# Interface mutations in a nanobody designed against a DUF2845 protein

The starting design is a nanobody (VHH) that is modelled with CDR2 lying across the strands of a gammaproteobacterial DUF2845 domain-containing protein and CDR3 reaching the neighbouring loops. All structures and binding outcomes here are computational predictions and have not been measured in the laboratory.

Target: MRYTLALPLLLVAGPLPAQTLETPGYRIEIIEQCEEGTVGCDNVLYRGTSKKSGNTLELKGRQLMRLCADGVTPCQALGYEFNNGDTRYVVGEDGHLSVTRGERTLVDQQGEWR

Starting design: QVQLQESGGGLVQAGGSLRLSCAASGRNSRLRIMGWFRQAPGKEREFVTAIEDVLGVANYADSVKGRFTISRDNAKNTAYLQMNSLKPEDTAVYYCAGEDYSSTSTRASYDYWGQGTQVTVSS

Co-folded model of the target and the binder:
């Protein structure tokens, strides 16, 4: 009796979808760490690379959502928010990158999704 | 903590207008969401409108869309509800509510509540 090596059928979950935003100063990857089809992901990864310095920054954050008519349930994606201490990073669905600290604007750039 | 104080309620004839205010005070009184709920006699409290701070985006219950407008003044930590074309069905106690900036969920929470202000719309 010969043993045939039966490989188990592995359901390989592919990598989570990444979106890339290119602005004049930055290359930004956004990765929603939620199951496909989730409305209002509250676990989002930001990877930003400065084109000037080559420095890279990773942050965790969430989608920004317009709420449904119940005022509670997330309904429409508006963009993403990430915080690094007192510095807020906002990436709009339109590809606008805004980085602020308090009332000071540090970055204000329109990008293009790839 | 944050305290919310409503003002501007009262009696108005159908078709009329009122403007409600909600002032937030206390330590760290800037809120991620400021909004309004209402409760009519014999009914459950229902959502009216809210505005979030990050993008300034508002959303409205279907029953008030086109007639009510929310805005906020960050310098005063105050939200406003402009109510136009009022109907008898808008009669309710109106509550201001707010979400603290410590929230990390995309699902809104309303951590703070005002005491309510009466709005009465007569025929």
């Amino acid at each position: 009796m010969r043993y045939t090596l039966a490989l188990p059928l592995l359901l390989v979950a592919g990598p989570l979808p990444a979106q890339t935003l290119e602005t004049p100063g930055y290359r930004i990857e956004i990765i929603e760490q939620c199951e496909e089809g989730t409305v209002g992901c509250d676990n989002v990864l930001y990877r930003g690379t400065s084109k000037k310095s080559g420095n890279t920054l990773e942050l965790k954050g969430r989608q920004l959502m317009r709420l449904c008519a119940d005022g509670v349930t997330p309904c429409q994606a508006l963009g993403y928010e990430f915080n690094n201490g007192d510095t807020r990073y906002v990436v709009g669905e339109d590809g606008h990158l805004s980085v602020t600290r308090g009332e000071r604007t540090l970055v204000d750039q329109q990008g293009e999704w790839r | 903590q944050v305290q919310l104080q409503e003002s501007g309620g009262g009696l108005v004839q159908a078709g009329g207008s009122l403007r409600l205010s909600c002032a937030a005070s206390g330590r760290n009184s800037r809120l991620r969401i400021m909004g309004w709920f209402r409760q009519a006699p014999g009914k459950e409290r229902e959502f009216v409108t809210a505005i979030e701070d990050v993008l300034g985006v508002a959303n409205y219950a279907d029953s008030v869309k086109g007639r009510f407008t929310i805005s906020r003044d960050n310098a005063k930590n105050t939200a406003y509800l402009q109510m136009n074309s009022l109907k008898p069905e808008d009669t309710a106690v109106y509550y201001c509510a707010g979400e603290d900036y410590s929230s990390t969920s995309t699902r809104a929470s309303y951590d703070y509540w005002g005491q309510g202000t009466q709005v009465t719309v007569s025929s």

Residues are numbered sequentially along each chain, without an antibody numbering scheme, and mutations always refer to the binder.

In CDR2, V54, L55 and V57 cover a strand surface that includes target L64, R66, L78 and V90. In CDR1, R32 forms a salt bridge with target E81, close to the like charge of target R62. CDR3 residues 106 to 110 meet the target loops around G40 and G71–P74, while framework F47 rests against target A69–G71. This design is the first running best.

## 1. N59D/S105W

N59D/S105W is strongly disfavored by the calculation. N59 lies against target L67 and hydrogen-bonds to the backbone of C68, while the backbone of binder S105 bonds to target R62. The mutant cannot be placed reliably. Aspartate lacks asparagine's hydrogen-bond donor and tryptophan adds considerable bulk, so either could be responsible.

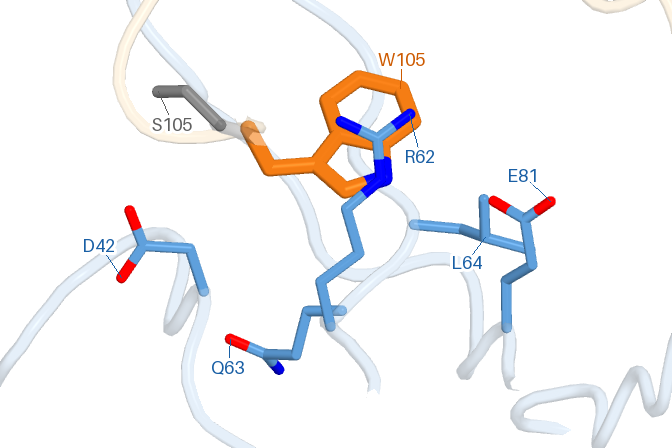
S105W overlaid on the earlier pose near target D42, R62 and Q63, with the old side chain gray, the new one orange and target residues blue. Dashes in these pictures mark polar contacts in a single prediction; the description keeps to bonds found in a majority of the models.

## 2. L55E/Y110N

L55E/Y110N is predicted to destabilize the complex severely, and no dependable pose emerges. Glutamate puts a charge where leucine touches target L64 and L78, probably a poor match for these nonpolar residues. Asparagine replaces a tyrosine that both covers target G71 and hydrogen-bonds to its backbone.

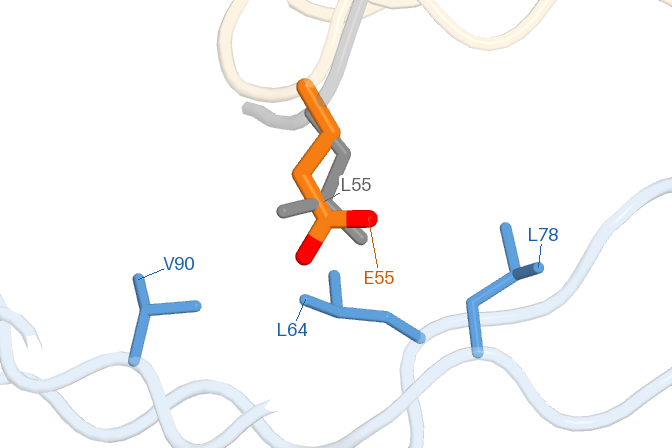
L55E overlaid on the earlier pose, with target L64, L78 and V90.

## 3. L55F/S105K/Y110L

With L55F/S105K/Y110L, the modelled interface deteriorates sharply, and the binder's position becomes uncertain. Phenylalanine keeps position 55 hydrophobic, but lysine may bring a positive charge near target R62, and leucine has no hydroxyl to offer target G71. The individual effects cannot be separated.

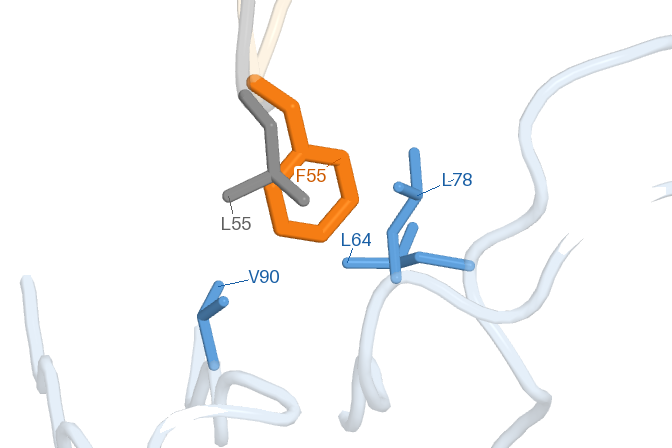
L55F overlaid on the earlier pose beside target L64, L78 and V90.

## 4. T106Y/R107F

The T106Y/R107F mutant is much less likely to bind, by the model. T106 nestles among target G40, D42, Q63, M65 and P74 and bonds to the G40 backbone, whereas tyrosine rests only against target V39. F107 keeps arginine's contacts with target V72 and P74 and adds T73.

Elsewhere, binder V54 gains contact with target E81, but R32 loses its salt bridge and both Y101 and S105 lose hydrogen bonds. The added bulk may shift the binder.

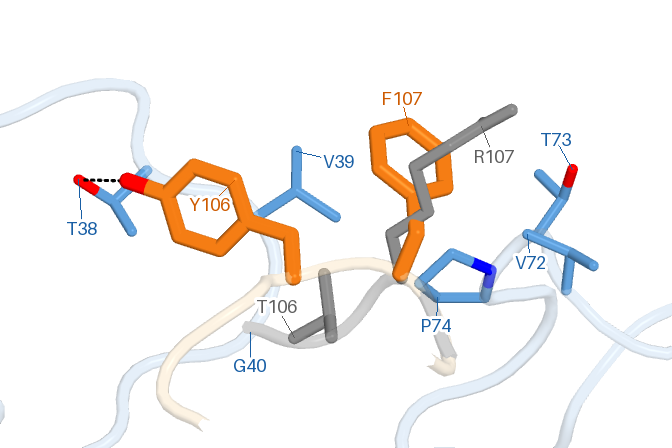
T106Y/R107F with the old binder laid onto the new pose, near target V39, G40, V72 and P74.

## 5. L55R/S105N/A108P

The calculation heavily disfavors L55R/S105N/A108P. R55 leaves target L64 and L78 for V90 and a salt bridge with D94. N105 only grazes target D42 and R62, without the earlier hydrogen bond. P108 still touches target L67 and V72, but proline has no amide hydrogen, and the backbone bond to V72 disappears. CDR2 also loses contacts with target R66 and R88. The new salt bridge apparently cannot offset these losses.

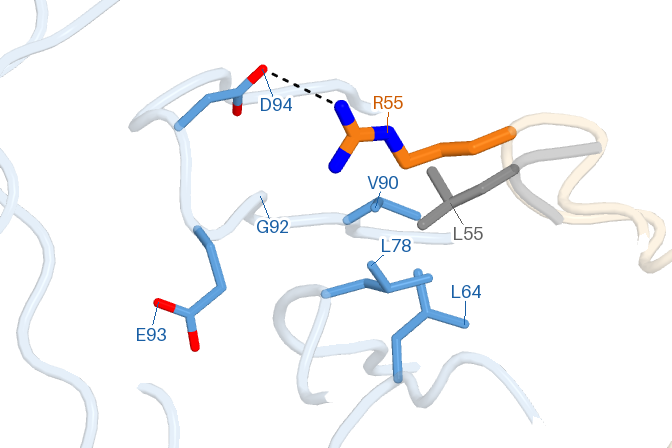
L55R among target L64, L78, V90 and D94.

## 6. T106V/R107Y/S109E

T106V/R107Y/S109E is predicted to destabilize the complex markedly, leaving no trustworthy pose. Valine removes the hydroxyl beside target G40, tyrosine replaces the arginine lying against target V72 and P74, and glutamate adds charge at a position with no persistent contact. Which change matters is unresolved.

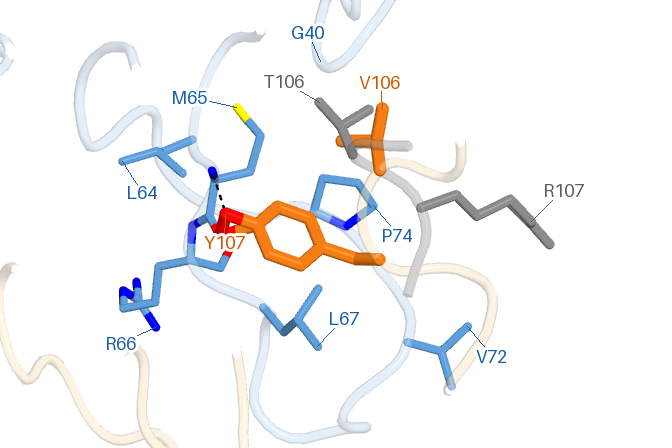
T106V/R107Y with target G40, V72 and P74.

## 7. L55A/V57Y/R107D

The modelled interface deteriorates greatly with L55A/V57Y/R107D, and the binder finds no well-defined position. Alanine offers less surface to target L64 and L78, tyrosine may crowd valine's place against target R66 and L78, and aspartate reverses the charge beside target V72 and P74.

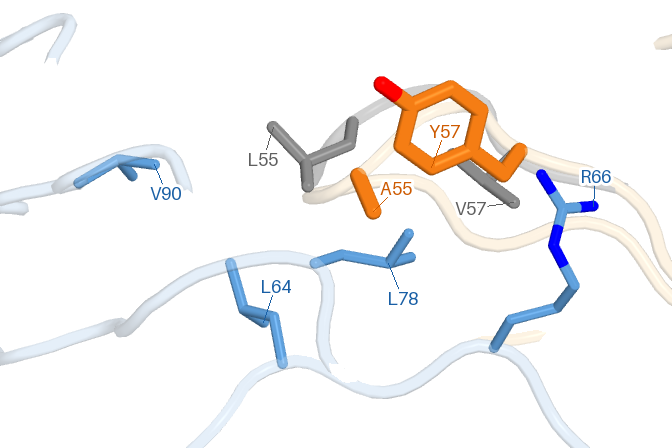
V57Y/L55A overlaid on the earlier pose, with target L64, R66 and L78.

## 8. L55F/Y101A

L55F/Y101A is favored by the calculation and becomes the running best. F55 retains target L64 and L78 and also reaches V90, suggesting that the ring covers this hydrophobic patch more fully. A101 gives up tyrosine's packing and hydrogen bond with target R88. Binder V54 also loses R88, and A58 loses its backbone bond to target R66.

Phenylalanine is the plausible source of the gain, though it is not tested alone. Its presence here suggests that mutant 3 suffers from its other mutations.

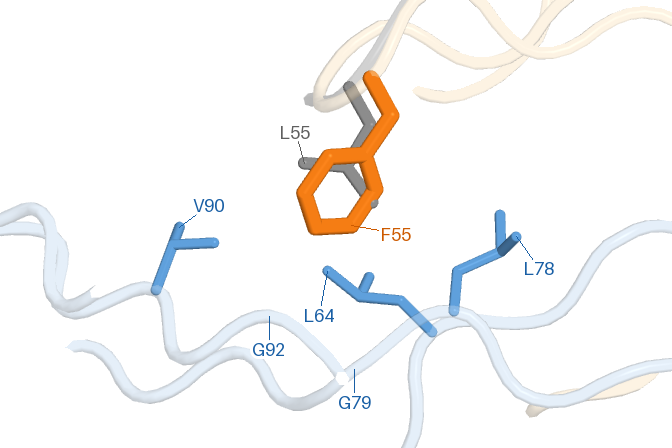
L55F with target L64, L78, V90 and G92.

## 9. R30I/Y110G

By the model, R30I/Y110G is far less likely to bind, and its pose is unreliable. Isoleucine removes a positive charge near target R88, which should relieve repulsion. Glycine removes the entire side chain that meets target G71, making it the likelier cause.

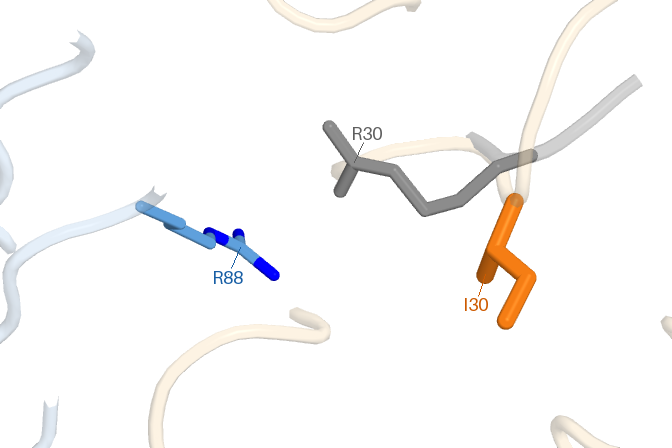
R30I overlaid on the earlier pose near target R88.

## 10. D53E/T104V

D53E/T104V leaves the predicted stability essentially unchanged and is not carried forward. E53 preserves aspartate's salt bridge with target R88, although the longer side chain also approaches the negative charge of target E81. V104, like threonine, only brushes target D42 and R62.

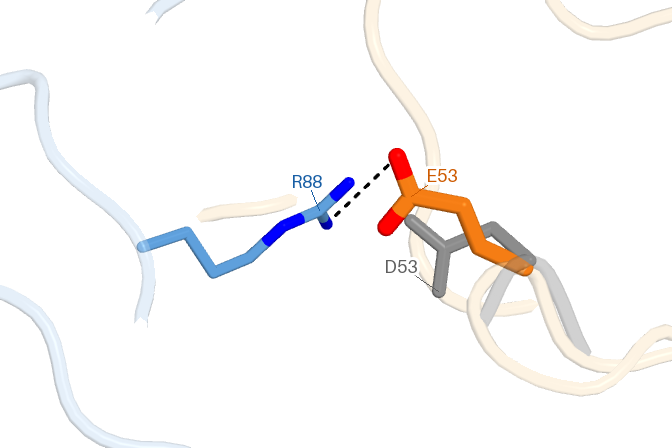
D53E beside target R88.

## 11. I33V/D53G/R107H

I33V/D53G/R107H is strongly disfavored by the calculation. V33 keeps a marginal contact with target L67, and H107 sits more closely against target V72 and P74 than arginine does in the running best. However, G53 loses the salt bridge with target R88, and binder A108 no longer packs against target V72. Together with mutant 10, this suggests that an acid at position 53 is useful.

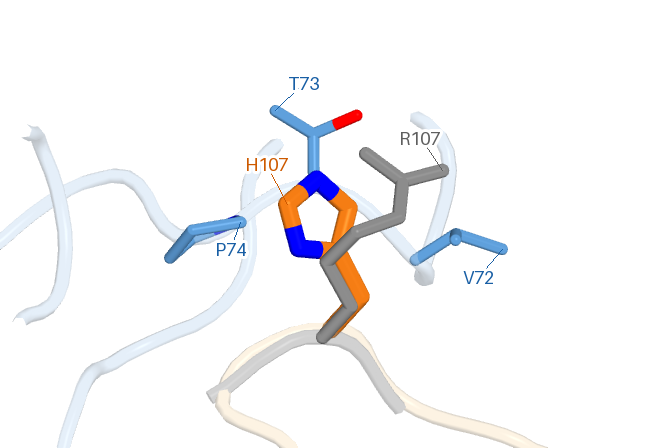
R107H with target V72, T73 and P74.

## 12. E52L/A101I/T106V

The modelled interface improves with E52L/A101I/T106V, which joins F55 in the new running best. L52, like glutamate, makes only glancing contact with target L78, but removes a charge beside that nonpolar residue. I101 restores packing against target R88, whose aliphatic stem can suit a hydrophobic partner.

V106 keeps target G40 and D42 while losing threonine's hydrogen bond and its remaining contacts. Binder R107 regains firm contact with target V72, and V54 loses target L64. No single mutation can be credited, but valine at 106, also present in mutant 6, is tolerated in this setting.

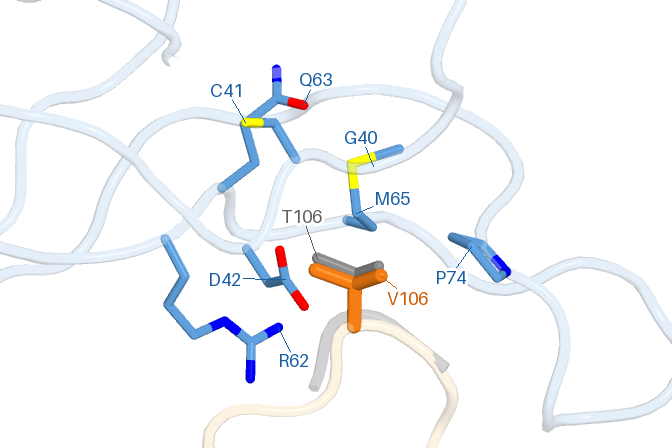
T106V with target G40, D42, Q63, M65 and P74.

## 13. L52K/A108I/Y110F

A large destabilization of the complex is predicted for L52K/A108I/Y110F, which yields no credible pose. Lysine introduces charge near target L78. Isoleucine may crowd the spot where alanine touches target L67 and bonds to the V72 backbone. Phenylalanine keeps the ring at 110 but lacks the hydroxyl to bond with target G71.

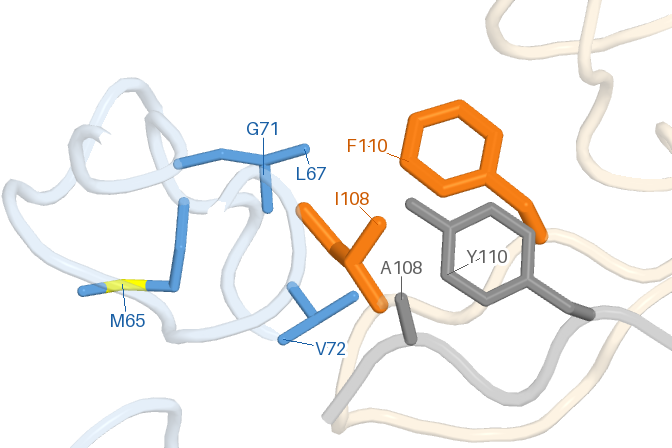
A108I/Y110F with target L67, G71 and V72.

## 14. A58S/S103R/S105G

The calculation rates A58S/S103R/S105G about level with the running best, which is retained. S58 recovers a backbone hydrogen bond to target R66, and R103, like serine, merely skims target R62. G105 keeps the backbone bond to target R62, so the serine side chain appears dispensable.

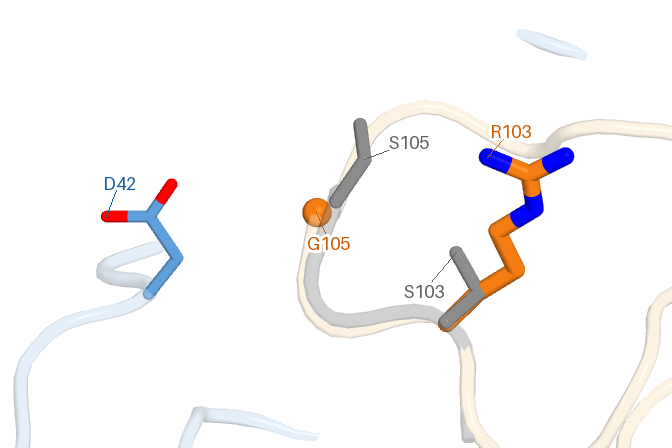
S105G/S103R near target D42.

## 15. R30D/R107L/A108Y

R30D/R107L/A108Y makes binding much less likely, by the model. D30 removes the like charge near target R88 but finds no lasting partner. L107 moves from target V72 to G40 and P74. Y108 reaches target R62, L64, M65 and L67 and bonds to the M65 backbone, but loses both its packing and its backbone bond with V72.

Binder N59 gains a bond to the backbone of target L67, while V106 and Y110 lose packing against target G40 and G71, respectively. The new contacts seem to come at the cost of displacing CDR3.

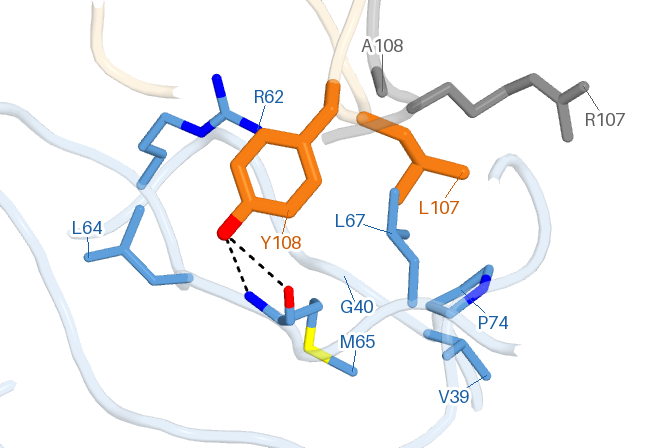
A108Y/R107L with target G40, R62, M65, L67 and P74.

## 16. R30K/Y110R

With R30K/Y110R, the modelled interface deteriorates substantially. K30 stays positive but leaves the vicinity of target R88 and just grazes target G102. R110 loses both the packing and the hydrogen bond with target G71, only brushing V72. That loss is the more plausible explanation, although position 30 also changes.

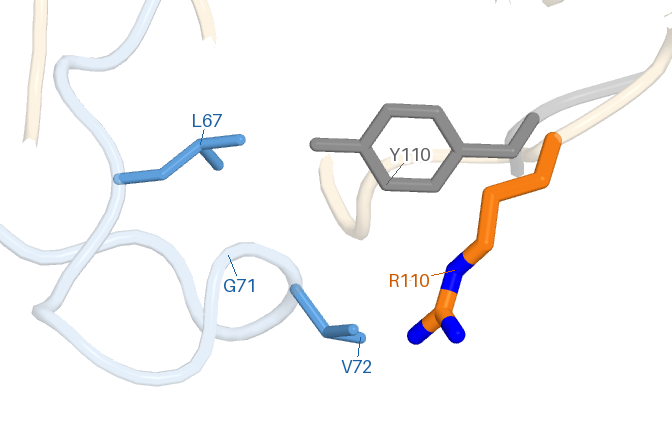
Y110R with target L67, G71 and V72.

## 17. L52K/F55L/I101L

L52K/F55L/I101L is predicted to destabilize the complex considerably. K52 gains a hydrogen bond to the backbone of target M65. L55 retains target L64 and V90 but loses L78 and G92, and L101 makes only faint contact with target R88. Thinner hydrophobic coverage and the added charge may both contribute.

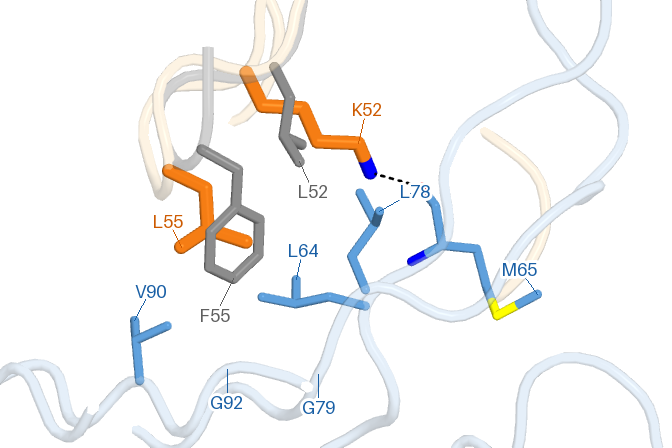
F55L/L52K with target L64, M65, L78, V90 and G92.

## The best design

The best design overall is mutant 12, which carries E52L/L55F/Y101I/T106V relative to the start. It is favored over the starting design, and its interface is predicted with confidence.

Final design: QVQLQESGGGLVQAGGSLRLSCAASGRNSRLRIMGWFRQAPGKEREFVTAILDVFGVANYADSVKGRFTISRDNAKNTAYLQMNSLKPEDTAVYYCAGEDISSTSVRASYDYWGQGTQVTVSS

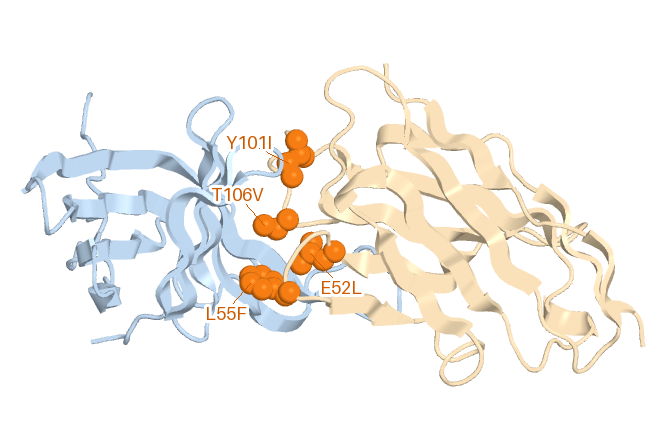
The final complex, with the target pale blue, the binder pale orange and side chains that differ from the start shown as orange spheres.

## What the predictions favor against this target

Because every mutant combines mutations, preferences at single positions are inferences. On the strands, the predictions favor hydrophobic coverage, with binder F55 over target L64, L78, V90 and G92, V57 against target R66 and L78, and L52 nearby. Target R88 suits an acid at binder position 53 and isoleucine at 101. Binder R32 keeps its salt bridge with target E81 despite the nearby arginines.

At the loops, the favored designs rely on hydrogen bonds to the target backbone: N59 to C68, A108 to V72 and Y110 to G71. Binder F47 covers target A69–G71. Small residues suit positions 105 (serine or glycine) and 106 (valine or threonine).

The predictions argue against charge or a very small side chain at 55, lysine at 52, glycine at 53, aromatic bulk at 106, and proline or larger residues at 108. Every mutant that replaces R30, R107 or Y110 is strongly disfavored, although the contacts offer a clear rationale only for Y110. A new salt bridge or hydrogen bond brings no predicted gain in these mutants when established packing is lost with it.